# Designing a minibinder for a Hyphomicrobiales RNA methyltransferase

A phenylalanine sits on a loop of this RNA methyltransferase from Hyphomicrobiales, amid methionines bordered by arginine and lysine. Here a 70-residue minibinder is modelled against that surface. All structures and outcomes are computer predictions rather than measurements, reflecting how a model rates the interface.

The target sequence, which may be one domain of the enzyme: MDERTILAAIEAAASPHGETGRIAMFGGTAVLLGGNMVAALSPRGLLLRVGRDQHAAALSRPGTRPMEMRGRTMEGYLYVDPAGLDEDTLAQWVAMTVGHVAGLPAKAARKARGPKKAEGL

The starting binder: SNLTPAQQRQLEDQKDLAEVRRVFAGEPADTRALARRRGWSAARTERTLQLVRGVEDDFLANVRETFARM

Predicted structure:
Amino acid sequence: MDERTILAAIEAAASPHGETGRIAMFGGTAVLLGGNMVAALSPRGLLLRVGRDQHAAALSRPGTRPMEMRGRTMEGYLYVDPAGLDEDTLAQWVAMTVGHVAGLPAKAARKARGPKKAEGL
Amino acid sequence: SNLTPAQQRQLEDQKDLAEVRRVFAGEPADTRALARRRGWSAARTERTLQLVRGVEDDFLANVRETFARM
């Protein structure tokens, strides 16, 4: 499945929940919701932020691999190969990632200079 | 010589931030270099850098929490 279709589907699913945007990051494109990353597409694959609660269930699905940094697994993040995606599997992934990220506090709302508040993980 | 636990975490954070910056590149990318090539305004460049830092901060926080559980 091509990059334009993947990014458009993610952005369309996220937009009812708040402000969306795209940024160029490190040779790829990240889609944000309220300043929080939902997904990023790069030569490494489609990185999805599904959250810690969904991590094990997401990794049990075929065609996934953990996001690792210096040998440590980034819980709540995983890669999917975009070449193996179809409309149905993309919709399932998008529901998981947007479902998680839509529950996070927007970063723009946290620009206030008030006392420290409890934050999402 | 051995580092204290706090010193070890600081060193690991620096390495993790460097790796975060590599994760999204099929080739190395510098937001300021991209901004120069595309002719972005200073305001657009700084806004983009703020968004990039927010994503990097979330990755770094995730790594710190993983380390704290070990």

At the start, the binder's first helix touches the target's F26 and the loop carrying M69 and R70. Its second helix lies across the target's M25, M37, M74 and Y77. Each trial makes one or more replacements in the running best and is compared with it.

## The first helix and the target's loops

What does E19→M/D30→N do in the binder's first helix? Predicted affinity increases greatly, and both replacements are carried forward. Binder E19 lies against the target's M69 and R70, whereas M19 touches R70; position 30 has no lasting contact either way. The binder also shifts, bringing its D16 against the target's R72 and its E27 against the target's M25, with a hydrogen bond to the backbone of F26. The new seating may explain the gain, but neither replacement can be credited alone.

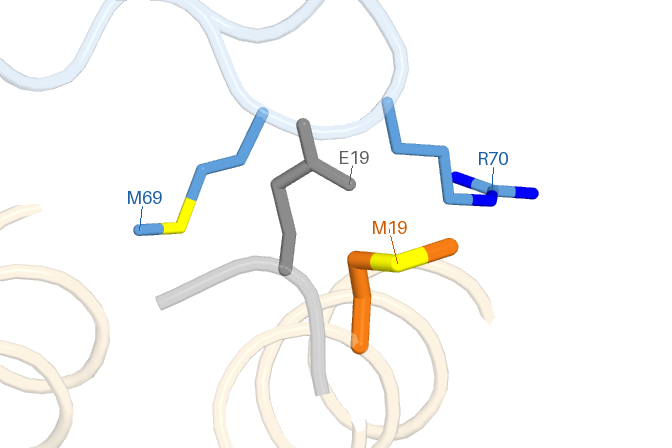
E19→M beside the target's M69 and R70, with the old binder laid onto the new pose, the old side chain gray, the new one orange and target residues blue. In every panel, a dashed line is a polar contact in that particular model; the text counts only contacts that most of the models share.

How does R38→Q, farther along that helix, fare? It is predicted to be neutral and is not kept. Neither side chain holds a contact with the target, so removing this charge plausibly matters little, although binder M19 now also reaches the target's R72.

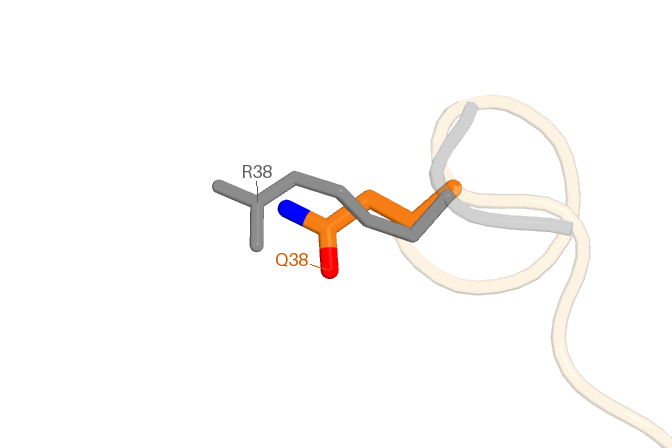
R38→Q, with no target residue near enough to draw.

What follows from P28→Y? The variant scores above the running best and takes its place. Neither residue makes a persistent contact with the target. Next door, binder E27 settles against the target's F26, while binder F59 loses touch with the target's M69. Proline restricts the backbone and lacks an amide hydrogen, so replacing it may let this stretch of the first helix sit more comfortably.

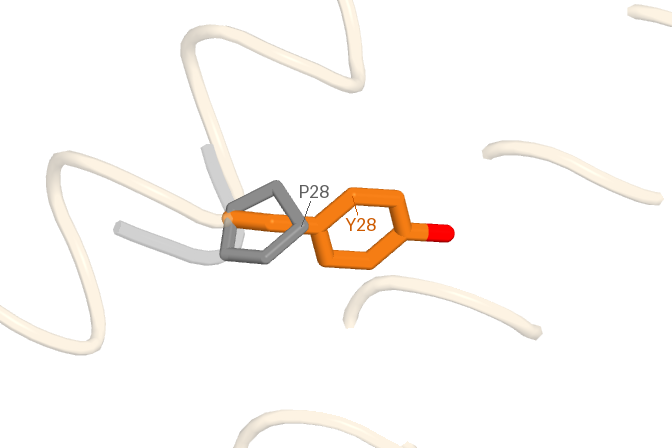
P28→Y, with no target residue within drawing distance.

Does Q14→E/M19→E alter the prediction? Predicted binding is about the same, and the running best stands. Binder position 14 stays clear of the target. M19, which touches the target's M69 and R70 in the running best, becomes a glutamate touching only R70, while binder V23 picks up M69. Extra negative charge near this basic loop brings no evident reward.

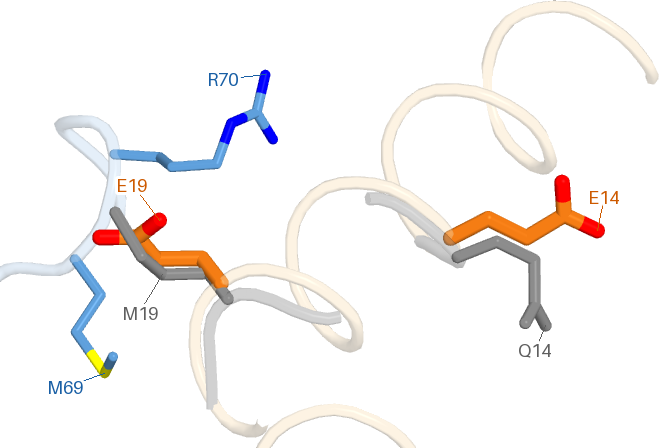
M19→E and Q14→E, shown with the target's M69 and R70.

## The methionine patch and its border

What happens with D13→I/E27→V/F59→N, spanning both helices? The combination is predicted to be neutral and is set aside. Binder F59 nestles among the target's F26, M37, M67, M74 and Y77, whereas the smaller, polar N59 reaches only M74. Binder I13 gives up a salt bridge to the target's R72, and V27 stays against the target's M25 and F26 without the backbone hydrogen bond. New contacts, from binder E12 to target R72 and binder F24 to target M25, may compensate, but they do not readily explain why so much is lost so cheaply.

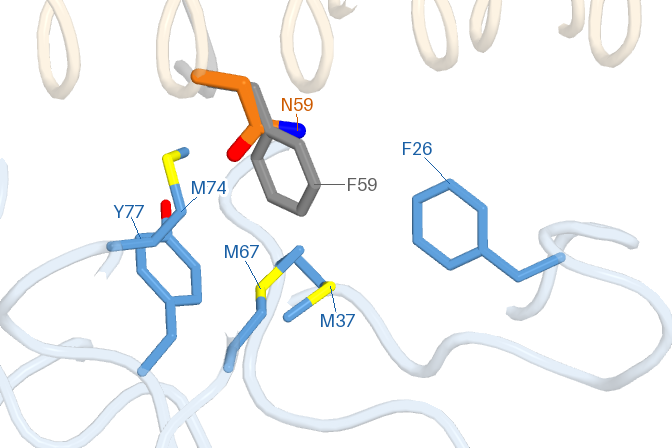
F59→N among the target's F26, M37, M67, M74 and Y77.

How does the second helix take V52→M/G54→Y/D58→W? Predicted binding is much weaker, and none is kept. Binder M52 adds the target's I23 to its contact with M25, and binder Y54 leans on the target's K107, which glycine only grazes. Binder W58 lies against the target's N36, R49 and K107 but cannot form aspartate's salt bridges with R49 and K107. Lost charge pairing is a plausible cause, as is crowding by larger side chains; the trial does not separate them.

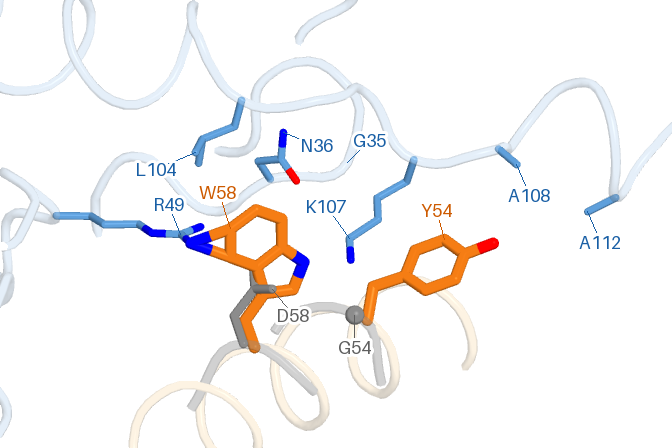
D58→W and G54→Y, with target residues including N36, R49 and K107.

What is the effect of V20→K/E27→V in the first helix? This design scores far below the running best and is discarded. Binder K20 still touches the target's M69 and adds a hydrogen bond to its backbone, but puts a charge where valine offers a nonpolar surface. Binder V27 keeps the target's M25 and loses F26. Elsewhere, binder D16 loses its salt bridge to target R70, and binder V63 leaves target M74, though some other nonpolar contacts form. Since E27→V also appears in a neutral combination, suspicion falls on the lysine, without proof.

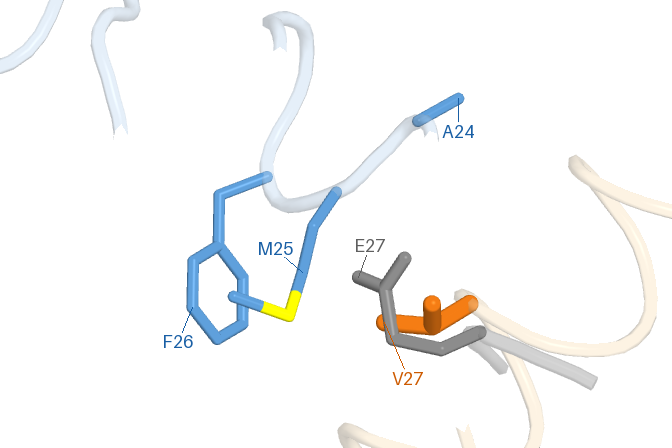
E27→V beside the target's A24, M25 and F26.

## The polar rim

Does R47→K in the second helix make a difference? Predicted affinity is essentially unchanged, so arginine stays. Binder R47 forms a salt bridge with the target's E19, which the shorter lysine scarcely reaches. That peripheral pairing appears to contribute little.

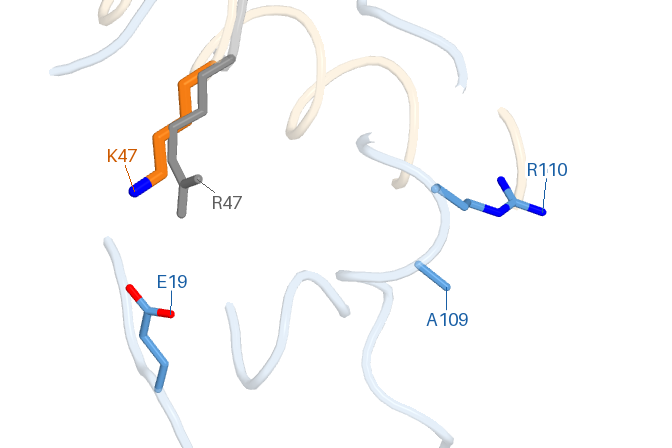
R47→K with the target's E19, A109 and R110.

What comes of reversing a first-helix charge with D16→K? The replacement is predicted to be deleterious and is rejected. Binder D16 forms salt bridges with the target's R70 and R72. Lysine instead rests on the target's R72 and M74 and hydrogen-bonds to the backbone of T73. Binder E12 switches from target R70 to R72, and binder D13 loses its bridge to R72. The arginine-bearing loop seems to prefer an acid here, and the new contacts apparently cannot make up for it.

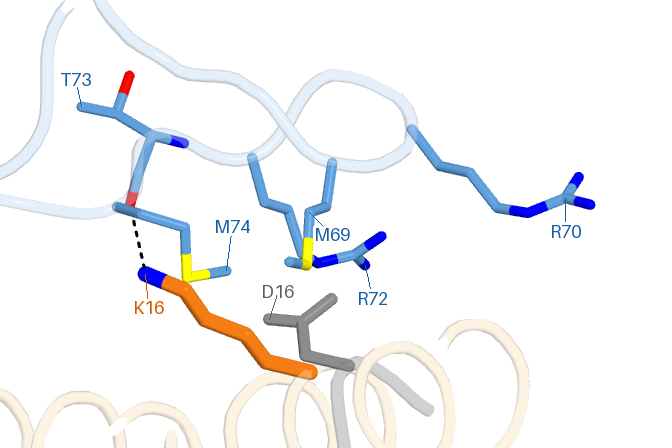
D16→K beside the target's M69, R70, R72, T73 and M74.

And Q14→E on its own? It scores level with the running best and is not adopted. Neither side chain engages the target. Read alongside the neutral Q14→E/M19→E trial, this suggests that methionine and glutamate are roughly interchangeable at binder position 19.

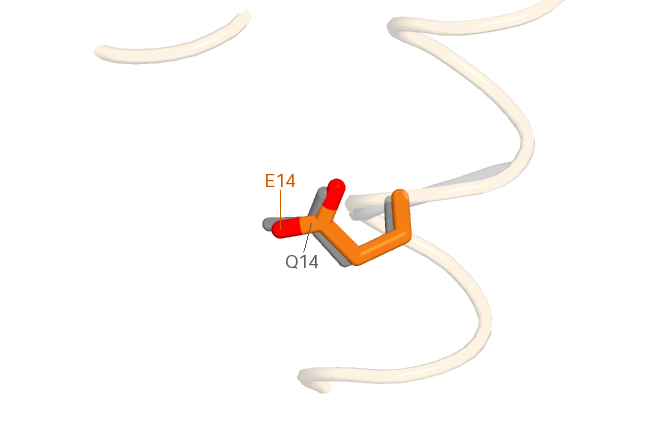
Q14→E, with no target residue close enough to show.

## The target's strands and the arginine loop

How does L51→P fare? The design is less likely to bind, by the model, and leucine remains. Both residues touch the target's I23 and L32, in its strands, so the contact partners do not explain the drop. Proline cannot donate a backbone hydrogen bond and probably disturbs the binder's second helix.

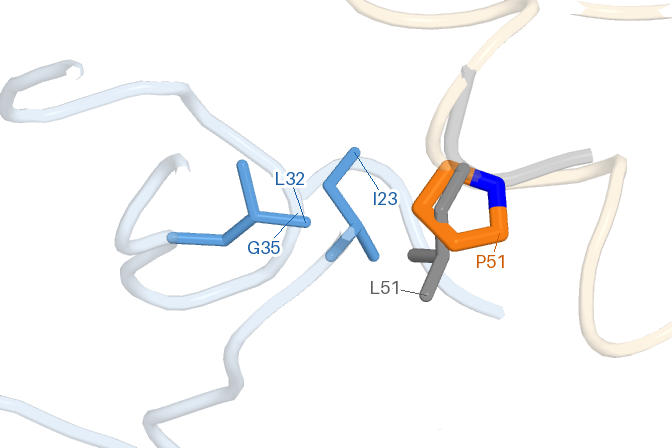
L51→P near the target's I23, L32 and G35.

What does D13→E/M19→E/D57→E bring? It is predicted to be beneficial, and all three replacements enter the running best. Binder E13 drops the salt bridge to the target's R72, which binder E12 takes up. Binder E19 touches the target's M69 and R70 just as methionine does, and position 57 remains out of steady contact. Binder E65 trades its salt bridge with target R52 for simple packing. The contacts offer no clear explanation. Glutamate suits helices better than aspartate, which could help at positions 13 and 57, but no replacement is isolated.

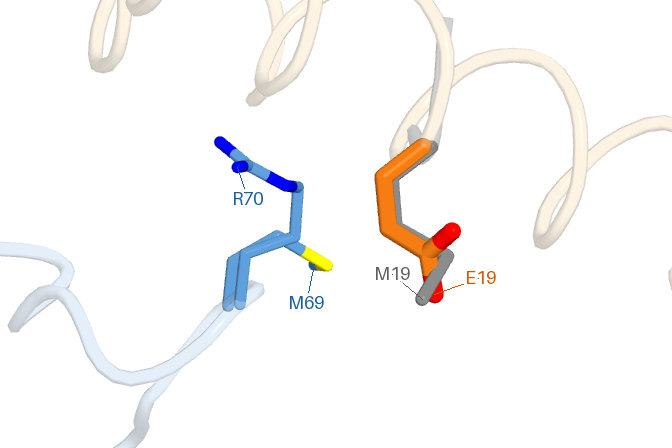
M19→E against the target's M69 and R70.

Does W40→Y/L51→Q move the prediction? Predicted binding holds about steady, and the pair is not retained. In the binder's connecting loop, Y40 just brushes the target's G120 and L121, where tryptophan has no lasting contact. Binder Q51 meets the target's I23 and L32 as leucine does. Tolerance of a polar but helix-friendly residue supports the idea that proline's trouble at this position lies in the backbone.

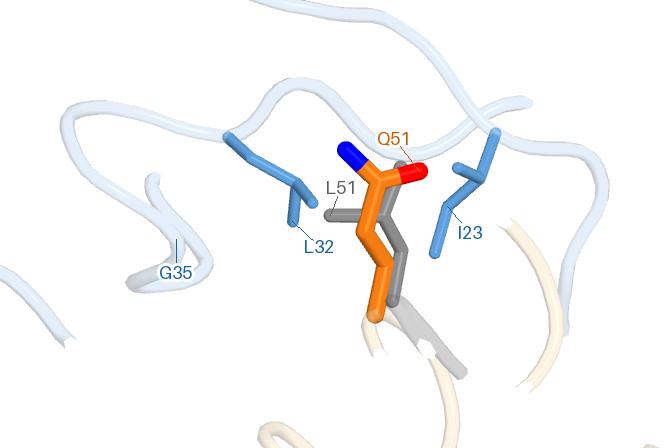
L51→Q near the target's I23, L32 and G35.

What about L34→M in the first helix? It is predicted to be neutral, leaving the running best as it is. Methionine rests against the target's A24, which leucine only skims. Closer contact with so small a side chain probably buries little additional surface.

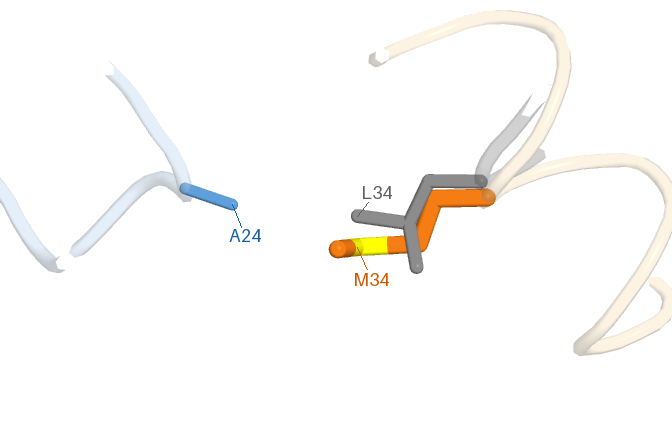
L34→M beside the target's A24.

## The flanks of the interface

How does the binder respond to E19→R? Predicted affinity hardly moves, and glutamate stays. Arginine lies against the target's M69 and R70 as glutamate does, despite bringing a like charge close to R70. Contact here may depend on the side chain's hydrocarbon stem more than its charged tip, unlike the salt bridges at binder position 16.

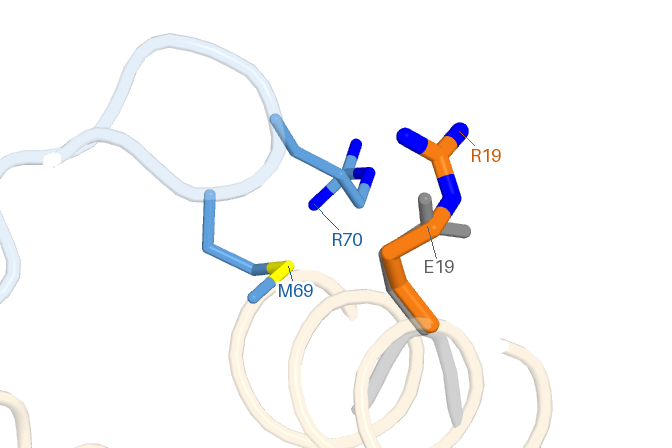
E19→R with the target's M69 and R70.

What if that side chain is shortened by E19→D? The design is about as likely to bind, by the model, and is not carried forward. Aspartate keeps the target's R70 but loses M69, which binder V23 now touches, perhaps in compensation. Binder N62 also parts from the target's Y77 at no evident cost.

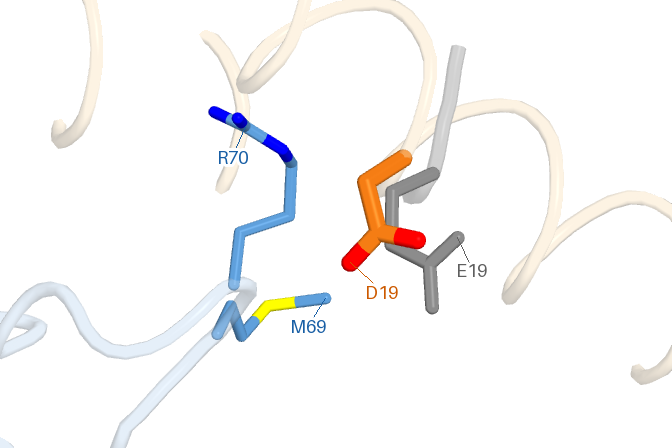
E19→D with the target's M69 and R70.

What does E46→D do in the second helix? It scores about the same as the running best, which is retained. Neither acid has a stable contact with the target. Binder V52 loses touch with the target's M25, suggesting that this contact is dispensable in this setting.

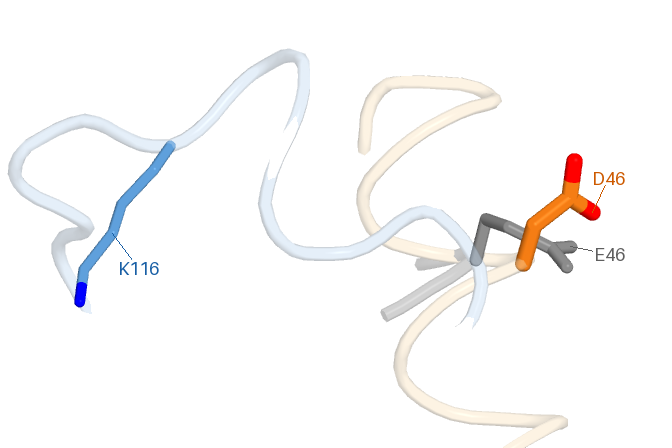
E46→D, shown with the target's K116.

## The whole interface

The overall best design comes from the D13→E/M19→E/D57→E trial: SNLTPAQQRQLEEQKDLAEVRRVFAGEYANTRALARRRGWSAARTERTLQLVRGVEEDFLANVRETFARM

It scores far above the start, and its interface is predicted with confidence. Its net replacements are D13→E/P28→Y/D30→N/D57→E, since position 19 returns to glutamate. None of the new side chains holds a steady contact with the target, so they probably act through the binder's shape and seating.

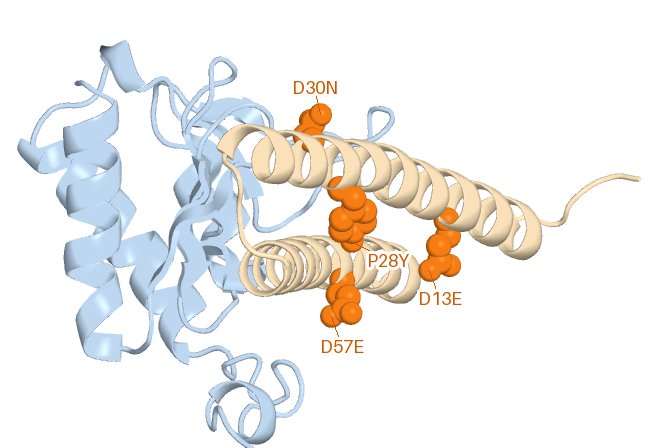
The final complex, with the target pale blue, the binder pale orange and side chains that differ from the start as orange spheres.

The predictions favor acids facing the target's basic rim. Binder E12 and D16 pair with the target's R70 and R72, and binder D58 with the target's R49 and K107. The evidence is firmest for D16, the only one of these replaced alone. Binder N62 and T66 add hydrogen bonds to the target's R52.

Between these polar contacts, the favored design covers the target's methionines and neighboring hydrophobic residues with nonpolar binder side chains: V20, F24, L51, V55, F59 and V63. Binder E27 lies along the target's M25 and F26 and hydrogen-bonds to the backbone there. Not all are strict requirements, since combinations containing Q51, or V27 and N59, are predicted to be neutral. Binder position 19 accepts acidic, basic and nonpolar side chains.

The predictions argue against lysine at binder position 16, proline at 51, and the combinations V20→K/E27→V and V52→M/G54→Y/D58→W. Overall, they favor undisturbed helices that hold a nonpolar face against the methionine patch and acids against its basic border.